Client: The target is a DUF5615 domain-containing protein from Methanomicrobiales: MKFLADENVPASVVRMLENAGVHIRSIGADTPGISDRDVMKYALEEERIILTFDKDFGELAIKDTICPVPGVILLRLPGMKPDQLAGFITQILTSRDDWDGHFSVIEKERIRMRPLPPP
The starting nanobody is: EVQLVESGGGLVQAGGSLRLSCAASGFTFSDNAMGWYRQAPGKQRVVVASINRRGTTTYSNSVKGRFTISRDNAKNTVYLQMNSLKPEDTAVYYCAKLPGSSGDGEHRITEYWGQGTQVTVSS

Computed backbone of the complex, before any changes:
Amino acid sequence: MKFLADENVPASVVRMLENAGVHIRSIGADTPGISDRDVMKYALEEERIILTFDKDFGELAIKDTICPVPGVILLRLPGMKPDQLAGFITQILTSRDDWDGHFSVIEKERIRMRPLPPP
Amino acid sequence: EVQLVESGGGLVQAGGSLRLSCAASGFTFSDNAMGWYRQAPGKQRVVVASINRRGTTTYSNSVKGRFTISRDNAKNTVYLQMNSLKPEDTAVYYCAKLPGSSGDGEHRITEYWGQGTQVTVSS
Repeated sequence: MKFLADENVPASVVRMLENAGVHIRSIGADTPGISDRDVMKYALEEERIILTFDKDFGELAIKDTICPVPGVILLRLPGMKPDQLAGFITQILTSRDDWDGHFSVIEKERIRMRPLPPP
Repeated sequence: EVQLVESGGGLVQAGGSLRLSCAASGFTFSDNAMGWYRQAPGKQRVVVASINRRGTTTYSNSVKGRFTISRDNAKNTVYLQMNSLKPEDTAVYYCAKLPGSSGDGEHRITEYWGQGTQVTVSS
């Protein structure tokens, strides 16, 4: 399962995920200043699930029938320090294998998942 | 009723090894990710290692290369092999059931763990 982190995901989190064996790359390192729609295009082309803090990505992925991304994971983790954040995200992403095809919201106490609309 | 029973803790000198076991019941063990957490005195409970239903593992940076999580689905048991132990590994270690890997909707993160087993690493 492959992931694409947008610019809002800290580099330490991406590095920690890579170190744990998660197949992930950061769009911010590769293509700075990219639009949300172009991030979705890369995610679709590379078959990567988007990892983001930006709630507007979730709304775009649900409504956009032209660019059906493989999945979106929205992080809603206010107040977590970088070390806690990286560890928590790594554990949660690796604990499930059904992220594909879903819009998922990760909060401190729960995960909420719903299917993305079909193209 | 979900039950998790940890064992294998104890006192060990720095550089030593321990193997923790967690016997699980009350749920379909093979459908669930499992984890080990620890809580040092005066600190928050933190993740040490996790293993999903396919056997994919994760480790915190502080234990990577020294600890190994594994599972035996035939015995409904998850293990933590702890090598090259350090005094900072001193903690109560908890086995945890993580959410299952299927189904839409809302899933609570880590609501079940055992009573814990004490690991004490002397210098």

Consultant: All structures and outcomes here are computed predictions, not measurements.

Client: Numbering each chain sequentially, binder Gly105 and Ile109 in CDR3 form backbone hydrogen bonds with target Met113 and Glu109, respectively. Ile109 also nestles against target Phe88, Ile92 and Ile111. Does G105W with I109V enhance binding?

Consultant: No, it reduces predicted binding. The variant has no reliable docking arrangement. Tryptophan may crowd the backbone pairing, or valine may underfill the hydrophobic patch.

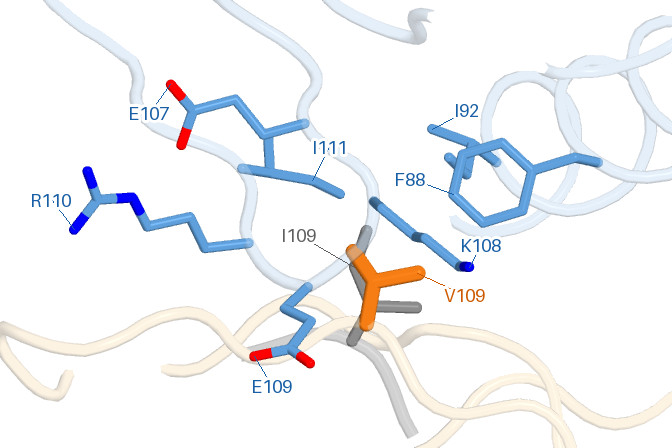
I109V, with the old side chain gray, the new one orange, and target residues including Phe88, Ile92 and Ile111 blue. Each close-up shows one of several predicted models, with close polar atoms joined by dashes; some don't hold up in repeat predictions, and the text doesn't count them.

Client: Binder Glu106 lies against target Arg110 and Arg112, forming a salt bridge with Arg110. Is E106V likely to make the binder stickier?

Consultant: No, it is predicted to be less sticky. Its placement becomes uncertain, plausibly because valine cannot complement those positive charges.

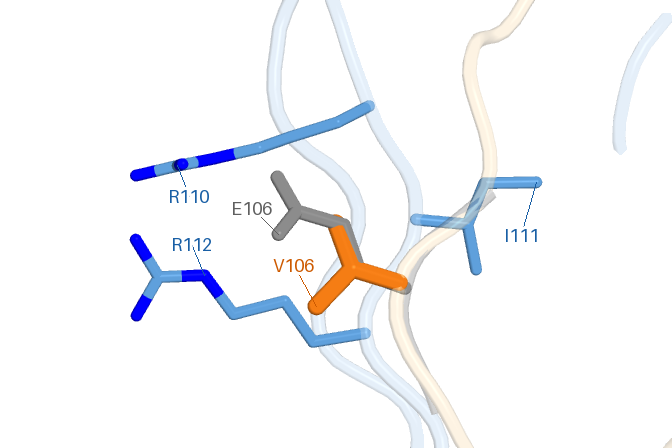
E106V beside target Arg110, Ile111 and Arg112.

Client: Binder Ser50 in CDR2 grazes target Gln91 and Thr94, while binder Leu98 rests on Gln91. Could S50R with L98M boost affinity?

Consultant: No, predicted affinity falls. No dependable complex emerges. Arginine may be too bulky here, but its effect cannot be separated from methionine's.

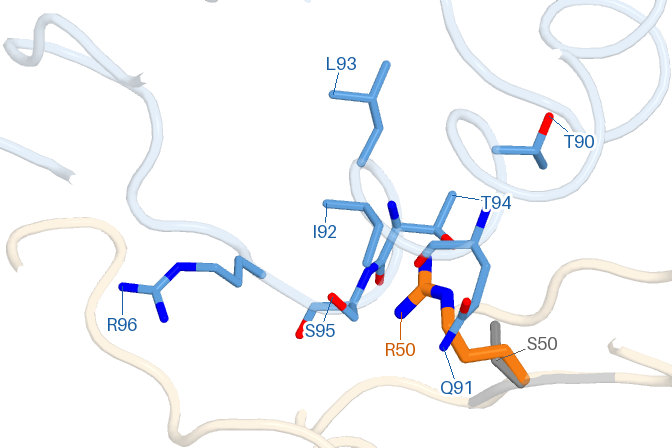
S50R overlaid on the earlier complex, near target Gln91 and Thr94.

Client: Binder His107 pairs its backbone with target Ile111. Does H107I enhance binding?

Consultant: Yes, predicted binding improves greatly, and this becomes the incumbent. Ile107 keeps the backbone bond and adds packing against target Ile111 and Met113, probably because a nonpolar, strand-favoring residue suits this hydrophobic strand. Binder Thr56 and Pro99 also gain hydrogen bonds to target Asp97 and Ser95, respectively.

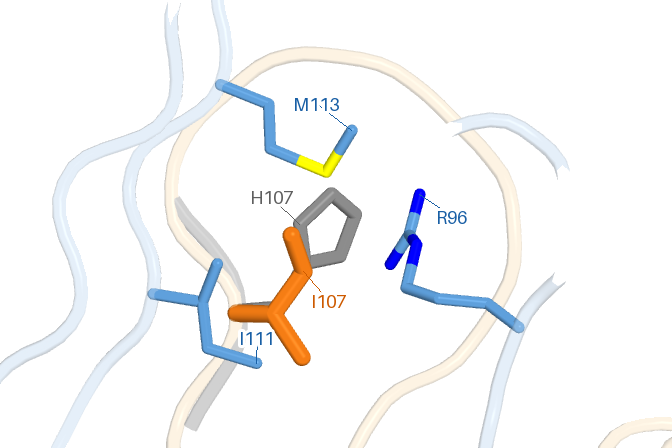
H107I with target Arg96, Ile111 and Met113.

Client: Binder Pro99 touches target Ile92, and its backbone bonds to Ser95. Is P99L likely to make the incumbent stickier?

Consultant: No, predicted binding is about unchanged, so proline stays. Leucine reaches target Ile92, Ser95, Arg96 and Ile111, but lost hydrogen bonds to Ser95, Asp97 and Asp98 may offset that packing.

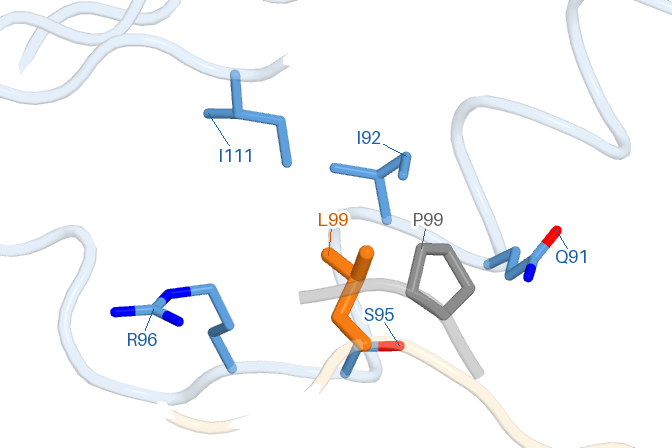
P99L among target Ile92, Ser95, Arg96 and Ile111.

Client: The backbone of binder Ser101 bonds to target Arg96. Could S101Q boost affinity?

Consultant: No, it is expected to stay level, so serine remains. Glutamine leans on Arg96 instead of bonding to it, and some hydrogen bonds disappear elsewhere, apparently an even exchange.

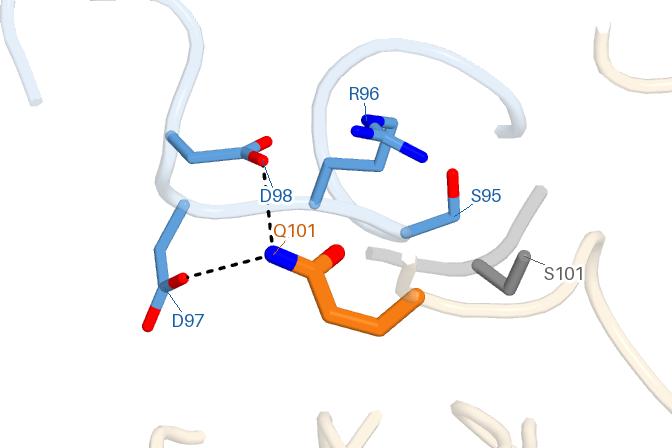
S101Q near target Arg96 and its neighbors.

Client: Binder Ile107 contacts target Ile111 and Met113, and binder Glu111 hydrogen-bonds to target Gln91. Does I107Y with E111N enhance binding?

Consultant: No, modelled binding is essentially unaltered, and the incumbent stands. Tyrosine keeps the backbone bond and Met113 contact, though not the Ile111 packing, while asparagine still bonds to Gln91. Both seem to preserve enough of the old roles.

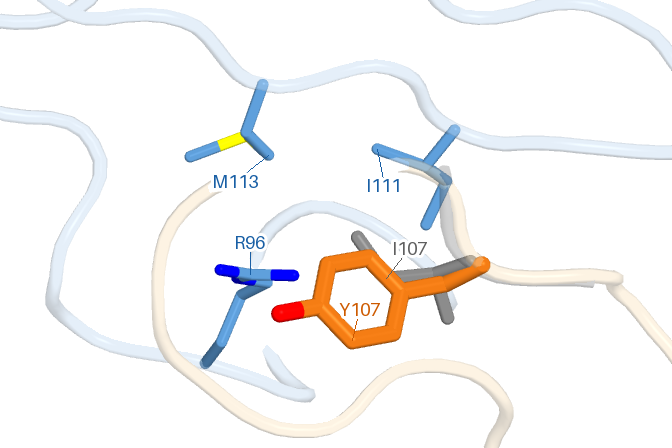
I107Y with target Arg96, Ile111 and Met113.

Client: Binder Gly105 pairs with the backbone of target Met113. Is G105V likely to make the binder stickier?

Consultant: No, it is predicted to be far less sticky. The variant finds no convincing fit, suggesting that this position needs glycine's small size or backbone freedom.

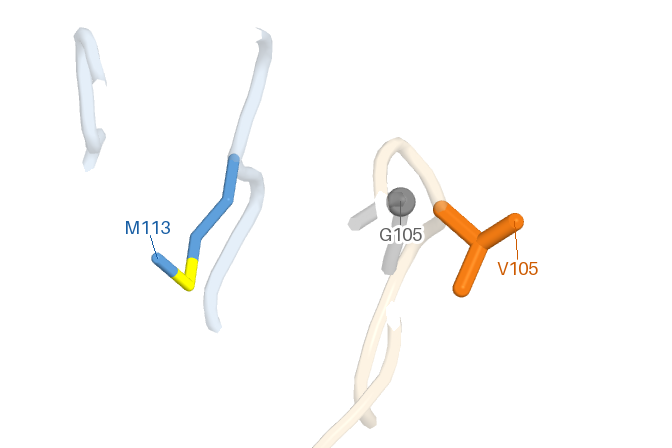
G105V beside target Met113.

Client: In the incumbent, Ser50 hydrogen-bonds to target Thr94, and Asn52 to target Asp97. Could S50H with N52R boost affinity?

Consultant: No, predicted affinity drops. Histidine keeps the Thr94 bond and arginine forms a salt bridge with Asp97, while binder Thr56 loses its bond there. The contacts look richer overall and do not explain the decline.

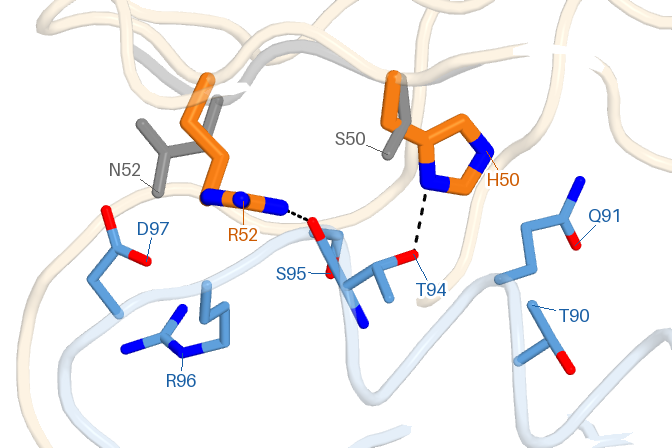
S50H and N52R near target Gln91, Thr94 and Asp97.

Client: Binder Pro99 still meets target Ile92 and Ser95. Does P99G enhance binding?

Consultant: No, it sharply reduces predicted binding, leaving no trustworthy arrangement. Since leucine is tolerated, the ring itself seems dispensable. Glycine probably removes needed packing or loosens the loop too much.

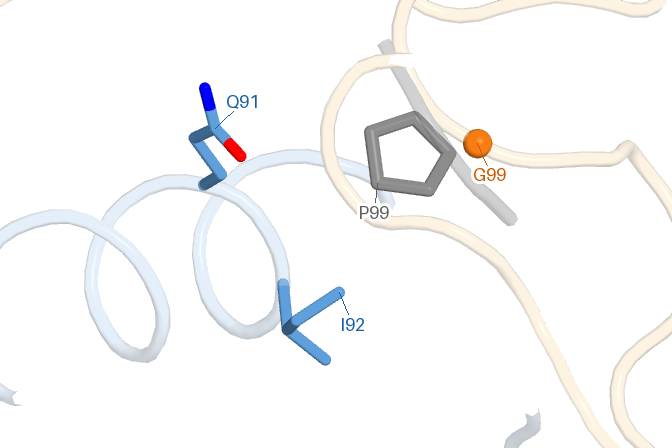
P99G overlaid on the earlier complex, beside target Gln91 and Ile92.

Client: Binder Arg53 has no consistent partner, and binder Ser102 only brushes target Arg96 and Asp98. Is R53F with S102R likely to be stickier?

Consultant: Yes, it is predicted to be stickier, and both replacements carry forward. Phe53 lies against target Arg96, Arg102 remains peripheral, and binder Arg54 gains a salt bridge to target Asp98. An aromatic ring may suit Arg96 better than another positive charge, though neither replacement is tested alone.

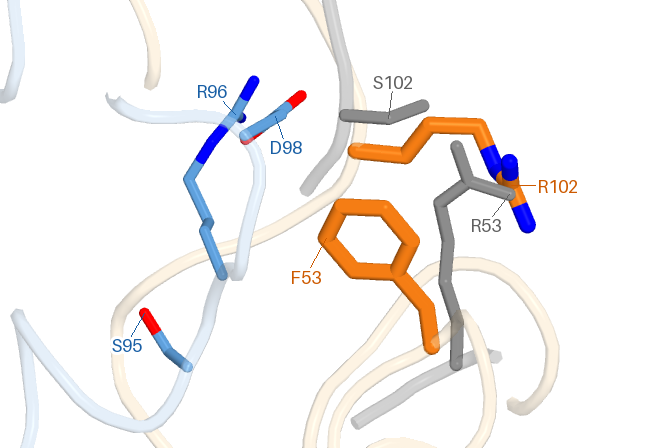
R53F and S102R with target Ser95, Arg96 and Asp98.

Client: Binder Arg54 forms salt bridges with target Asp97 and Asp98, while binder Tyr59 skims target Ala20 and Gly21. Could R54L with Y59F boost affinity?

Consultant: No, it is expected to weaken binding. Leu54 hardly reaches Asp97, Phe59 remains marginal, and binder Asp104 loses its salt bridge to target Arg96. Lost charge pairing is the likeliest cause.

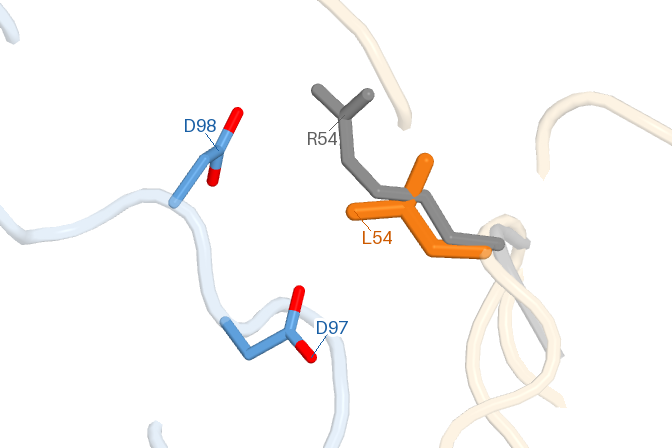
R54L beside target Asp97 and Asp98.

Client: Binder Asn52 touches target Ser95 and bonds to Asp97, while binder Arg108 scarcely meets target Glu109. Does N52T with R108K enhance binding?

Consultant: Yes, it enhances predicted binding and becomes the incumbent. Thr52 keeps the Asp97 bond and fits against Arg96 and Asp97, while Lys108 makes little contact. Binder Arg54 trades its Asp98 bridge for a bond to Asp97's backbone. A closer fit to this target loop may explain the gain, but credit belongs to the pair.

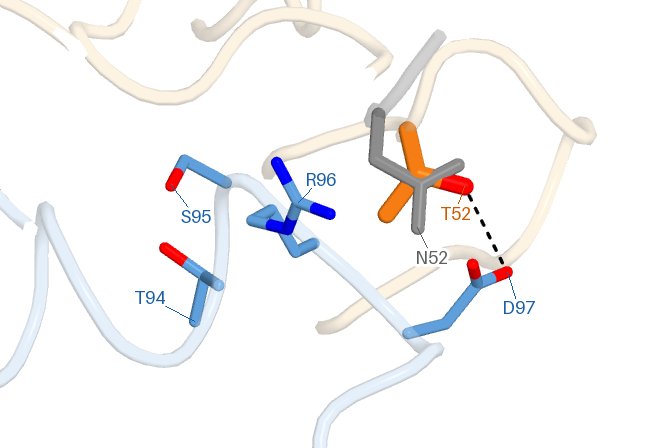
N52T with target Ser95, Arg96 and Asp97.

Client: Binder Thr52 bonds to target Asp97, and binder Ile109 covers target Phe88, Ile92 and Ile111. Is T52V with I109D likely to be stickier?

Consultant: No, it is predicted to be much less sticky. No credible binding mode remains. Burying aspartate in a hydrophobic patch is probably costly, and valine also lacks threonine's hydrogen-bonding hydroxyl.

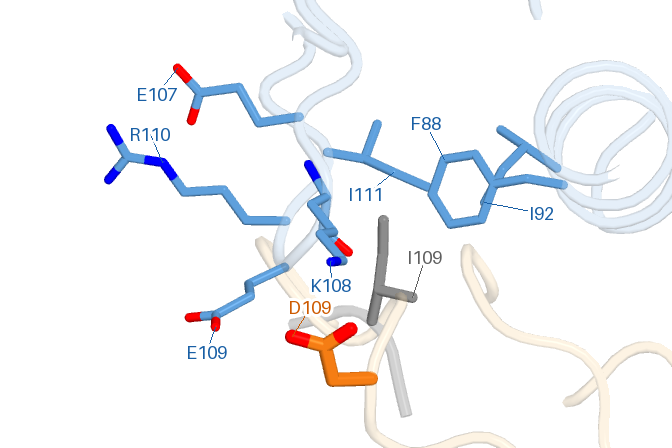
I109D overlaid on the earlier complex, near target Phe88, Ile92 and Ile111.

Client: Binder Thr52 sits against target Arg96 and Asp97, and binder Ile107 against target Ile111 and Met113. Could T52D with I107Y boost affinity?

Consultant: No, computed affinity falls steeply. Asp52 puts a negative charge close to Asp97, while Tyr107 bonds to Arg96 but loses Met113. Tyrosine is tolerated in the earlier pairing, so charge repulsion is the stronger suspect.

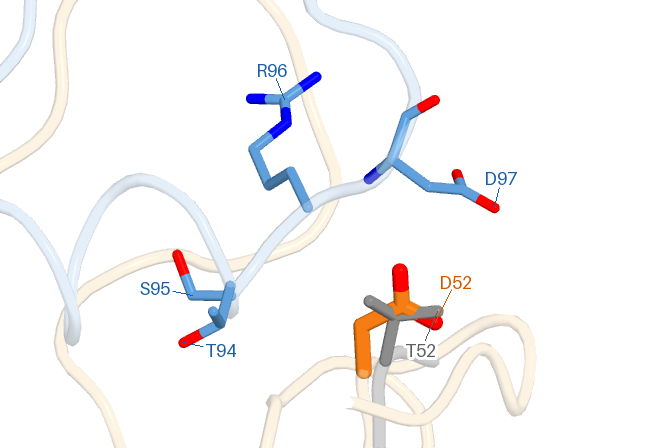
T52D beside target Ser95, Arg96 and Asp97.

Client: Binder Tyr59 lightly contacts target Ala20 and Gly21, and binder Arg102 just reaches target Arg96. Does Y59W with R102S enhance binding?

Consultant: No, it reduces predicted binding. Trp59 gains a backbone bond with Gly21 and Ser102 stays peripheral, while binder Ser60 loses its packing against Ala20. These small shifts offer no clear explanation.

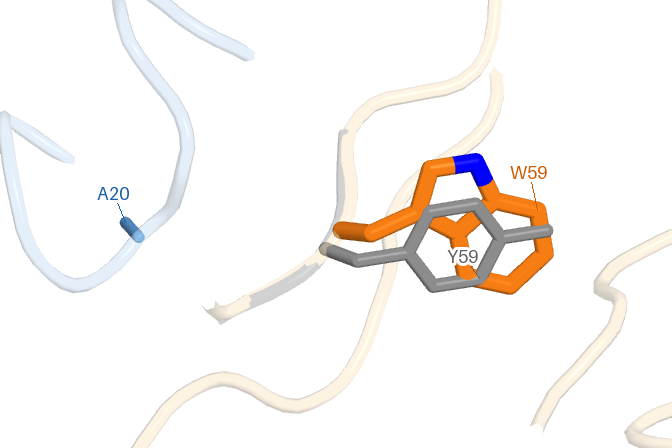
Y59W near target Ala20.

Client: Which design comes out best overall?

Consultant: The one carrying N52T, R53F, S102R, H107I and R108K, predicted to bind far better than the start: EVQLVESGGGLVQAGGSLRLSCAASGFTFSDNAMGWYRQAPGKQRVVVASITFRGTTTYSNSVKGRFTISRDNAKNTVYLQMNSLKPEDTAVYYCAKLPGSRGDGEIKITEYWGQGTQVTVSS

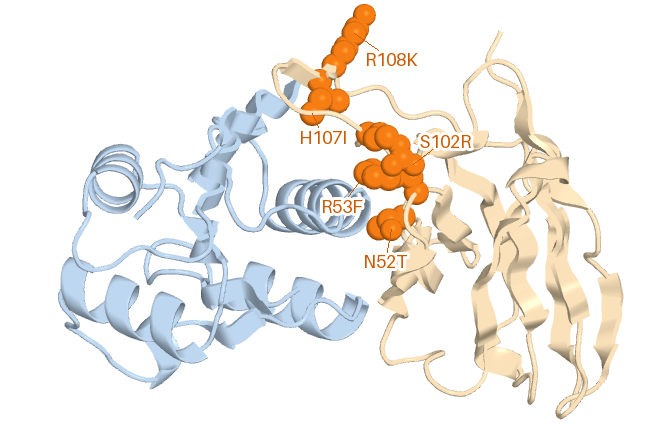
The final complex, with the target pale blue, the binder pale orange and the changed side chains as orange spheres.

Client: What does this target want from a binder?

Consultant: The predictions favor a CDR3 whose backbone, at positions 105, 107 and 109, pairs with target Met113, Ile111 and Glu109. That stretch does best with glycine at 105, glutamate at 106 facing target Arg110, and hydrophobic side chains at 107 and 109. Isoleucine at 107 is the clearest single gain. Position 99 needs some bulk against target Ile92, from proline or leucine.

In CDR2, where the evidence comes from paired replacements, they favor a small, neutral hydrogen-bonding residue at 52, an aromatic at 53 against target Arg96, and arginine at 54 for target Asp97.

They argue against enlarging Gly105, putting glycine at 99, removing the charges at 54 or 106, and placing acids at 52 or 109. Larger residues at 50 also appear only in variants with weaker predicted binding, even when they add contacts.